# Substitutions in a minibinder against an HTH cro/C1-type domain protein

A tyrosine on a loop, next to an arginine, is the most distinctive residue of this site on the target, an HTH cro/C1-type domain-containing protein. The binder is a helical miniprotein of 94 residues. All structures and binding effects here are computed, and none is a laboratory measurement.

Target sequence: MDNHFVNTTEEEILNFYQNISKIVRNVRQKKGISQLDLALEIGIKSVAFYSNCESCRYGKHFNLEHLYKISKALDIDICSFFKYT

Starting binder: SELEEALSPILASPPPLIAKDILDVGKDILKGIKKGKEPDVKEIMNDALDNFHKYMSKKQFHEFVDAIFKVAGGEMKDVKQIKLKMVDEFEAAQ

Computed backbone of the complex, before any changes:
């Protein structure tokens, strides 16, 4: 069990997801689309779940399938969600 | 549930899927209050106002928040102090 792993922390991983969600929120807001409308378009049945993902509340975050569908709905390159800044 | 009963006047008029979403958001607010996550609760309330403005008047939204805090008050102490902080800040943000 004591295999060598990449040196990352839970806080660093959380920050990684938070940065993605901030980009999603910014692009969505600039396009004037509500969380409710975007959740409906991408098939997320609960705006509560979407809203928690967009702010990483309660341990929730977007997975890759979510990000793919969001990129299509917002008409942007999915790679934009993973900017290094 | 106790929250669903408390919210029933608000849940009666929107379409069923929207009513379910409103209830689910209410459950998340209640959860945040119980866990003492005040910044999360304020953010959820702001998102809810934006997401549901077509389905709840401003008055109904205040009733929605009040009902949630009333349910929380049946299960925990110090809810009045938490509500005063959150309501004042939320109203200032309006």
């Amino acid at each position: 069990m004591d295999n060598h792993f990449v040196n990352t922390t839970e806080e660093e991983i959380l920050n990684f997801y938070q940065n993605i969600s901030k980009i999603v929120r910014n692009v969505r807001q600039k396009k004037g689309i509500s969380q409710l409308d975007l959740a409906l378009e991408i098939g997320i049945k609960s705006v509560a779940f979407y809203s928690n993902c967009e702010s990483c509340r309660y341990g929730k975050h977007f997975n890759l399938e979510h990000l793919y569908k969001i990129s299509k709905a917002l008409d942007i390159d999915i790679c934009s969600f993973f900017k290094y800044t | 549930s106790e929250l669903e009963e408390a919210l029933s006047p608000i849940l009666a008029s929107p379409p069923p899927l929207i009513a379910k979403d409103i209830l689910d958001v209410g459950k998340d607010i209640l959860k945040g209050i119980k866990k003492g996550k005040e910044p999360d609760v304020k953010e959820i309330m702001n998102d809810a106002l934006d997401n549901f403005h077509k389905y709840m008047s401003k008055k109904q939204f205040h009733e929605f928040v009040d009902a949630i805090f009333k349910v929380a008050g049946g299960e925990m102490k110090d809810v009045k102090q938490i509500k005063l902080k959150m309501v004042d800040e939320f109203e200032a943000a309006q």

The starting design, our first lead, meets the target with two helices. Binder helix 2 runs from target Leu36 and Val47, past Ala48 and Asn52, to Tyr58. Binder helix 3 offers acidic side chains to target Arg25 and Arg57 and hydrogen bonds to the region around Gln35. Every substitution below is in the binder.

1. If V79A is introduced, binding is predicted to weaken. Neither valine nor alanine at this helix 5 position keeps contact with the target, so the interface does not explain the loss. The smaller side chain may support the binder's fold less well.

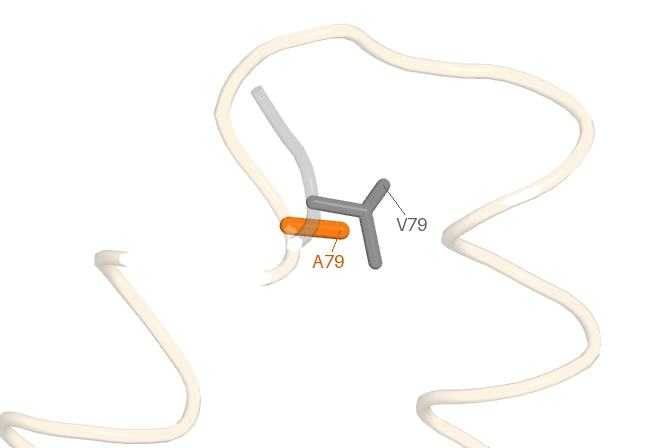
The V79A site, with the old side chain gray and the new one orange; target residues, blue in close-ups, are too distant to appear. Each close-up shows one of several predicted models, with close polar atoms joined by dashes; the text goes by what most predictions agree on, which may be fewer bonds.

2. The I18A/D28A/N51H variant probably binds far worse, and it cannot be placed reliably on the target. In the current lead, Ile18 rests against target Leu36, Asp28 bonds to target Asn52 and Tyr58, and Asn51 bonds to target Gln35 and Leu36. Three attachment points change together, so the loss cannot be assigned to one.

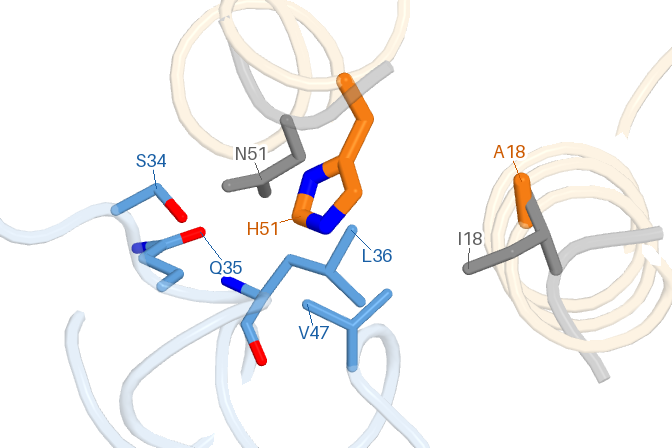
N51H and I18A, overlaid on the lead's pose, with target Ser34, Gln35, Leu36 and Val47.

3. Variant D21E/D28G/K31R gives a large predicted affinity loss, with no dependable binding mode. Binder Asp21 ordinarily bonds to the backbone of target Val47, while Asp28 and Lys31 lie against target Tyr58. Glycine removes a hydrogen-bonding side chain and may loosen helix 2, though the other substitutions could also contribute.

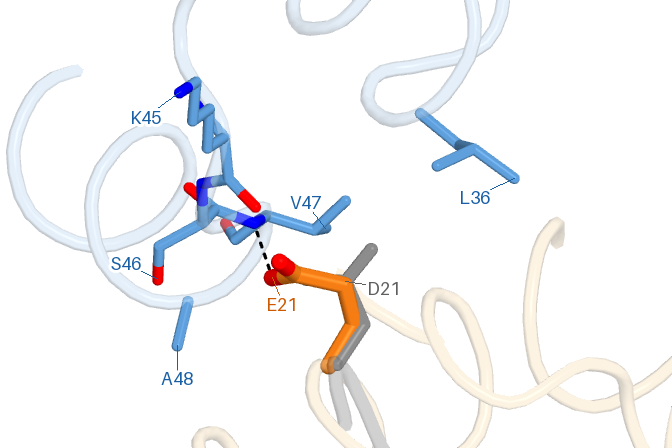
D21E beside target Leu36 and the stretch from Lys45 to Ala48.

4. Next comes D21L/D40Y/F52Y, modelled as a far looser binder than the current lead. Leucine cannot reproduce the side-chain hydrogen bond from binder Asp21 to target Val47. The tyrosines add bulk where Asp40 meets target Arg57 and Phe52 meets target Val47. Without a trustworthy complex, these remain possible causes only.

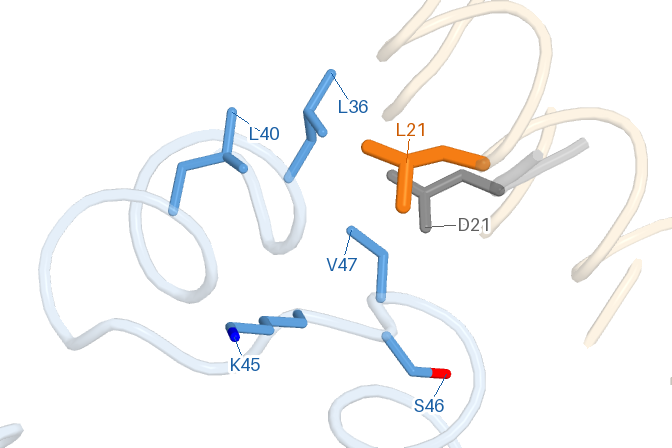
D21L with target Leu36, Leu40, Lys45, Ser46 and Val47.

5. The N51D mutant is expected to bind much less avidly, and its position on the target is uncertain. Binder Asn51, on helix 3, bonds to the backbone of target Gln35 and Leu36 and to the Gln35 side chain. Aspartate has nearly the same shape, but is charged and lacks the amide's hydrogen-bond donor. This suggests that the spot needs a neutral amide.

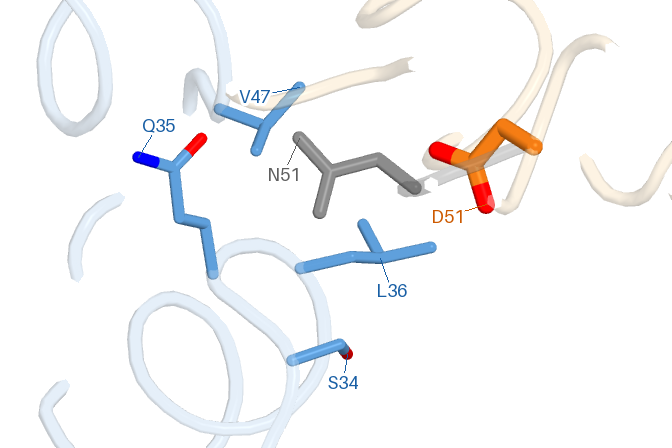
N51D, superimposed on the lead's pose, near target Ser34, Gln35 and Leu36.

6. Against the target, the I44V form is predicted to perform worse than the current lead. On helix 3, Ile44 touches both target Arg57 and Tyr58, whereas valine, one carbon smaller, reaches only Arg57. The backbone bond from binder Gly32 to Tyr58 also disappears, so that carbon may help seat the tyrosine between the helices.

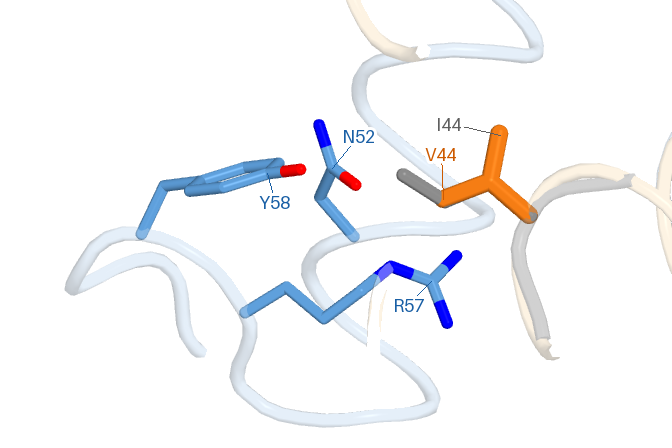
I44V with target Asn52, Arg57 and Tyr58.

7. If V25G, K31E and K37R are introduced, computed binding weakens sharply and no convincing complex emerges. In the current lead, Val25 covers target Ala48, Lys31 lies along target Tyr58, and loop residue Lys37 only grazes that tyrosine. Glycine plausibly costs both packing and helix stability, but its effect is not isolated.

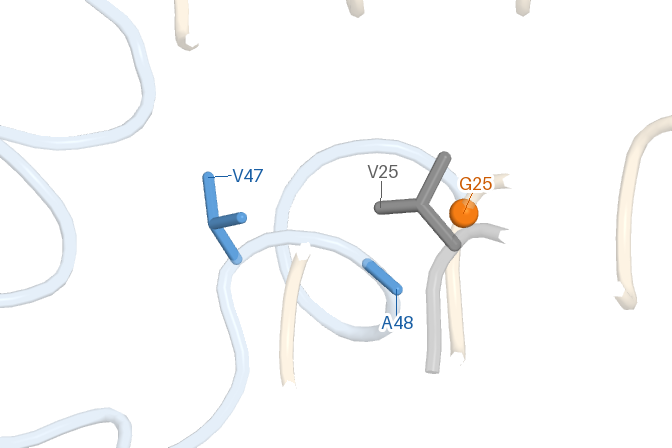
V25G opposite target Val47 and Ala48.

8. The D40P variant probably binds far worse, with no reliable placement in the model. Binder Asp40 sits in helix 3 against target Arg57. Proline removes a negative charge near that arginine and constrains the backbone, and either change could disturb the fit.

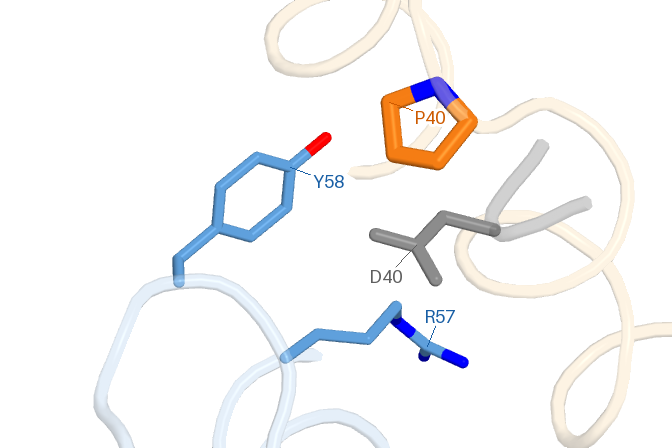
D40P beside target Arg57 and Tyr58.

9. Variant D24L/K31V/N51Y brings a steep predicted affinity loss and leaves the complex unresolved. Binder Asp24 only brushes target Ser46 and Ala48, while Lys31 contacts target Tyr58. A bulky ring replacing the Asn51 amide at target Gln35 and Leu36 is a reasonable suspect, given variant 5, but may not act alone.

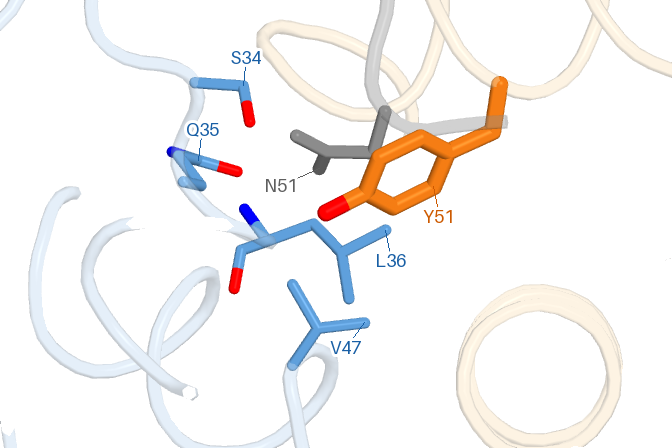
N51Y, placed on the lead's pose, with target Ser34, Gln35 and Leu36.

10. Here D21E is evaluated alone, and the result is modelled as a much looser binder, without a dependable pose. Glutamate keeps the charge of binder Asp21 but adds a methylene, which may misplace the carboxylate relative to the target Val47 backbone. This substitution could have been enough to cause the loss in variant 3.

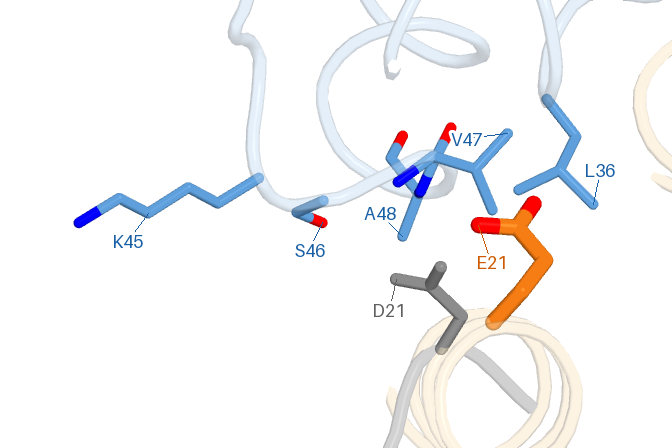
D21E, overlaid on the lead's pose, near target Lys45, Ser46 and Val47.

11. The K35L mutant is expected to bind more avidly than the current lead. On helix 2, Lys35 has no lasting target contact, whereas leucine settles against target Tyr58. A compact nonpolar side chain probably suits the aromatic ring better than a flexible, charged one. K35L is carried forward.

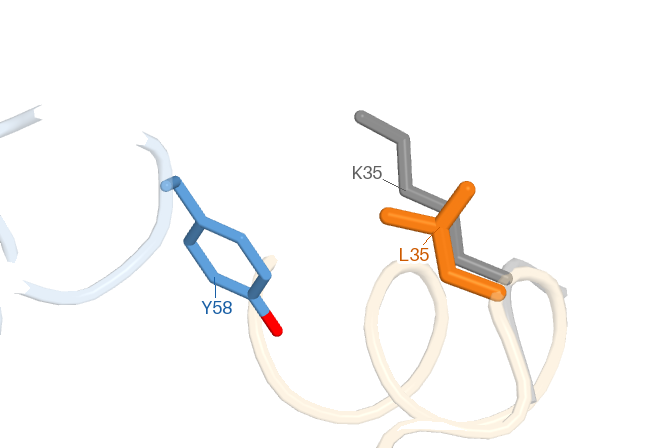
K35L next to target Tyr58.

12. Against the target, the P14M/D21Q/D28N form is predicted to outperform the current lead, and all three substitutions join K35L. Loop position 14 makes no steady contact before or after. Binder Gln21 keeps the contacts with target Val47, adds a bond to the Lys45 backbone and touches Leu36. Its amide can both donate and accept hydrogen bonds, which may explain why it fits where the similarly sized glutamate does not. Binder Asn28 retains the bond to target Asn52 and trades its Tyr58 contacts for packing against Ala48. Elsewhere, binder Asp24 gains a bond to target Ser46, while binder Ile18, Ile44 and Asp47 lose contact with target Leu36, Tyr58 and Ser51, respectively. The gain belongs to the set as a whole.

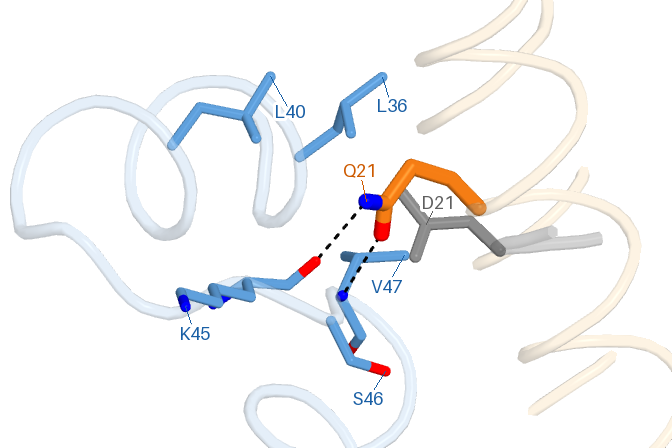
D21Q with target Leu36, Leu40, Lys45, Ser46 and Val47.

13. If L84K is introduced, predicted binding stays about the same. Neither side chain at this helix 5 position engages the target, which is consistent with the neutral result. The current lead keeps Leu84.

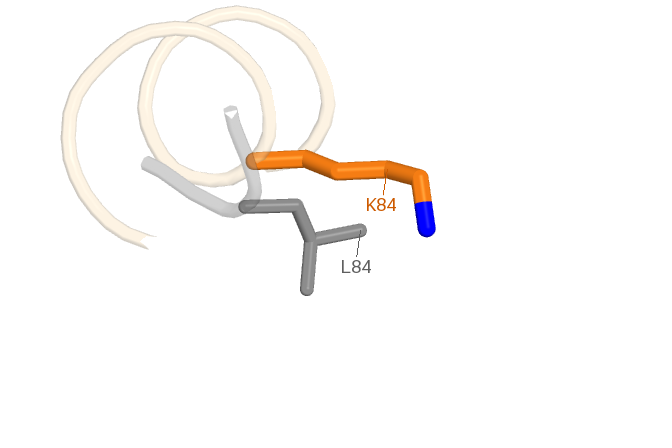
The L84K site, with no target residue near enough to draw.

14. The D50G variant probably binds far worse, and its docking is uncertain. Binder Asp50 only skims target Ser34, so direct contacts do not explain a loss this large. Glycine may destabilize the helix that presents binder Asp47 and Asn51.

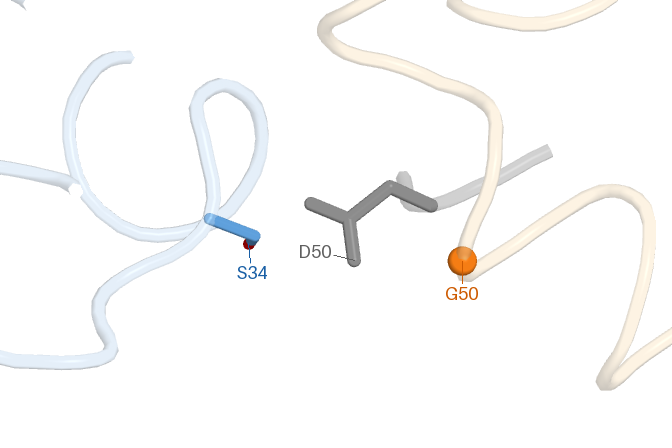
D50G, superimposed on the lead's pose, beside target Ser34.

15. Variant Q21M/L35R/D47Q shows a large predicted affinity loss and yields no credible complex. Methionine lacks the amide that bonds to the backbone of target Lys45 and Val47, and arginine puts a charge back beside target Tyr58. Glutamine cannot form the salt bridges from binder Asp47 to target Arg25 and Arg57. Any of these could matter.

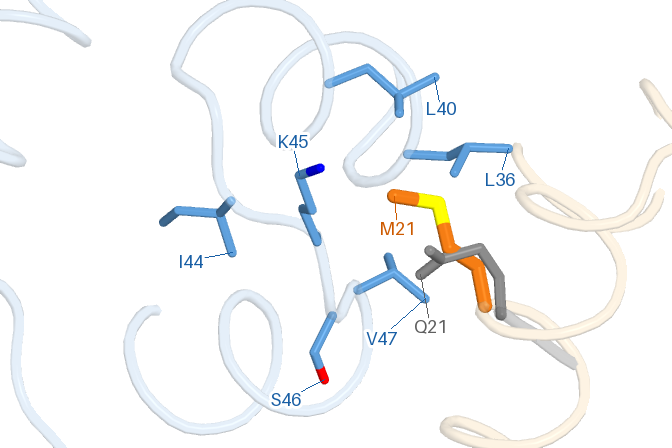
Q21M with target Leu36, Leu40 and the stretch from Ile44 to Val47.

16. With D24E/N28D/H62K, the result is modelled as a looser binder than the current lead. Binder Glu24 loses the bond to target Ser46, and Leu35 comes away from target Tyr58. Binder Asp28 keeps the bond to target Asn52 and regains its backbone bond to Tyr58, while position 62, on helix 4, stays out of the interface. Binder Ile44 and Asp47 recover their contacts with target Tyr58 and Ser51, apparently without offsetting the losses.

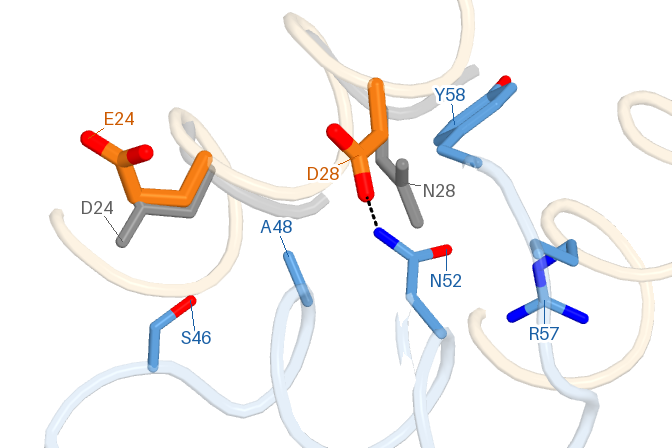
N28D and D24E with target Ser46, Ala48, Asn52, Arg57 and Tyr58.

17. The L17F mutant is expected to bind about as well as the current lead. On helix 2, phenylalanine rests against target Leu40, which leucine scarcely reaches, but binder Gln21 loses its packing with target Leu36. The two effects may cancel, and L17F is not kept.

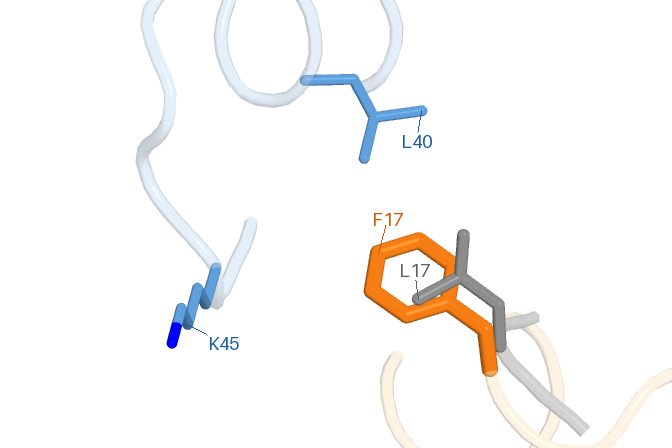
L17F near target Leu40 and Lys45.

The best design overall is variant 12, carrying P14M, D21Q, D28N and K35L. It is predicted to bind far better than the starting design, with a confidently modelled interface.

Final binder: SELEEALSPILASMPPLIAKQILDVGKNILKGIKLGKEPDVKEIMNDALDNFHKYMSKKQFHEFVDAIFKVAGGEMKDVKQIKLKMVDEFEAAQ

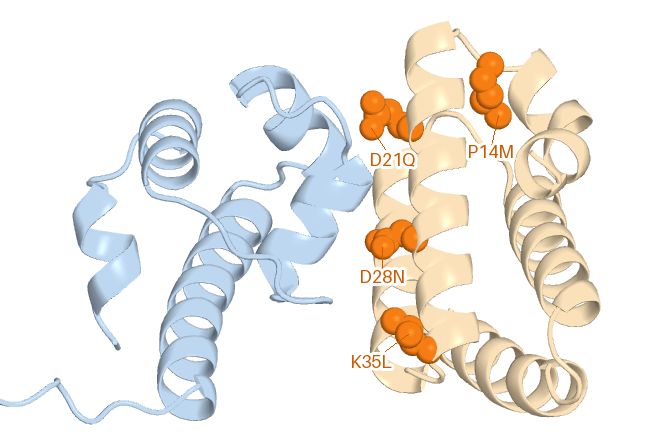
The whole final complex, with the target pale blue, the binder pale orange and side chains that differ from the start as orange spheres.

Along binder helix 2, the predictions favor a glutamine at 21 for the backbone of target Lys45 and Val47, together with an asparagine at 28 for target Asn52, although neither is tested alone. Between them, a short aspartate at 24 reaches target Ser46 and a valine at 25 covers Ala48. Target Tyr58 is best served by a nonpolar leucine at 35, alongside binder Lys31 and the Gly32 backbone.

On helix 3, the favored design keeps Glu43 and Asp47 paired with target Arg57, with Asp47 also reaching Arg25. It packs Asp40 and a full-sized Ile44 against the same Arg57, sets the neutral amide of Asn51 at target Gln35 and Leu36, and rests Phe52 on that leucine. The predictions argue against glutamate at 21, aspartate at 51, proline at 40, glycine at 50, and trimming the side chain at 44 or 79. Even positions with little target contact may be needed to hold the binding helices in place.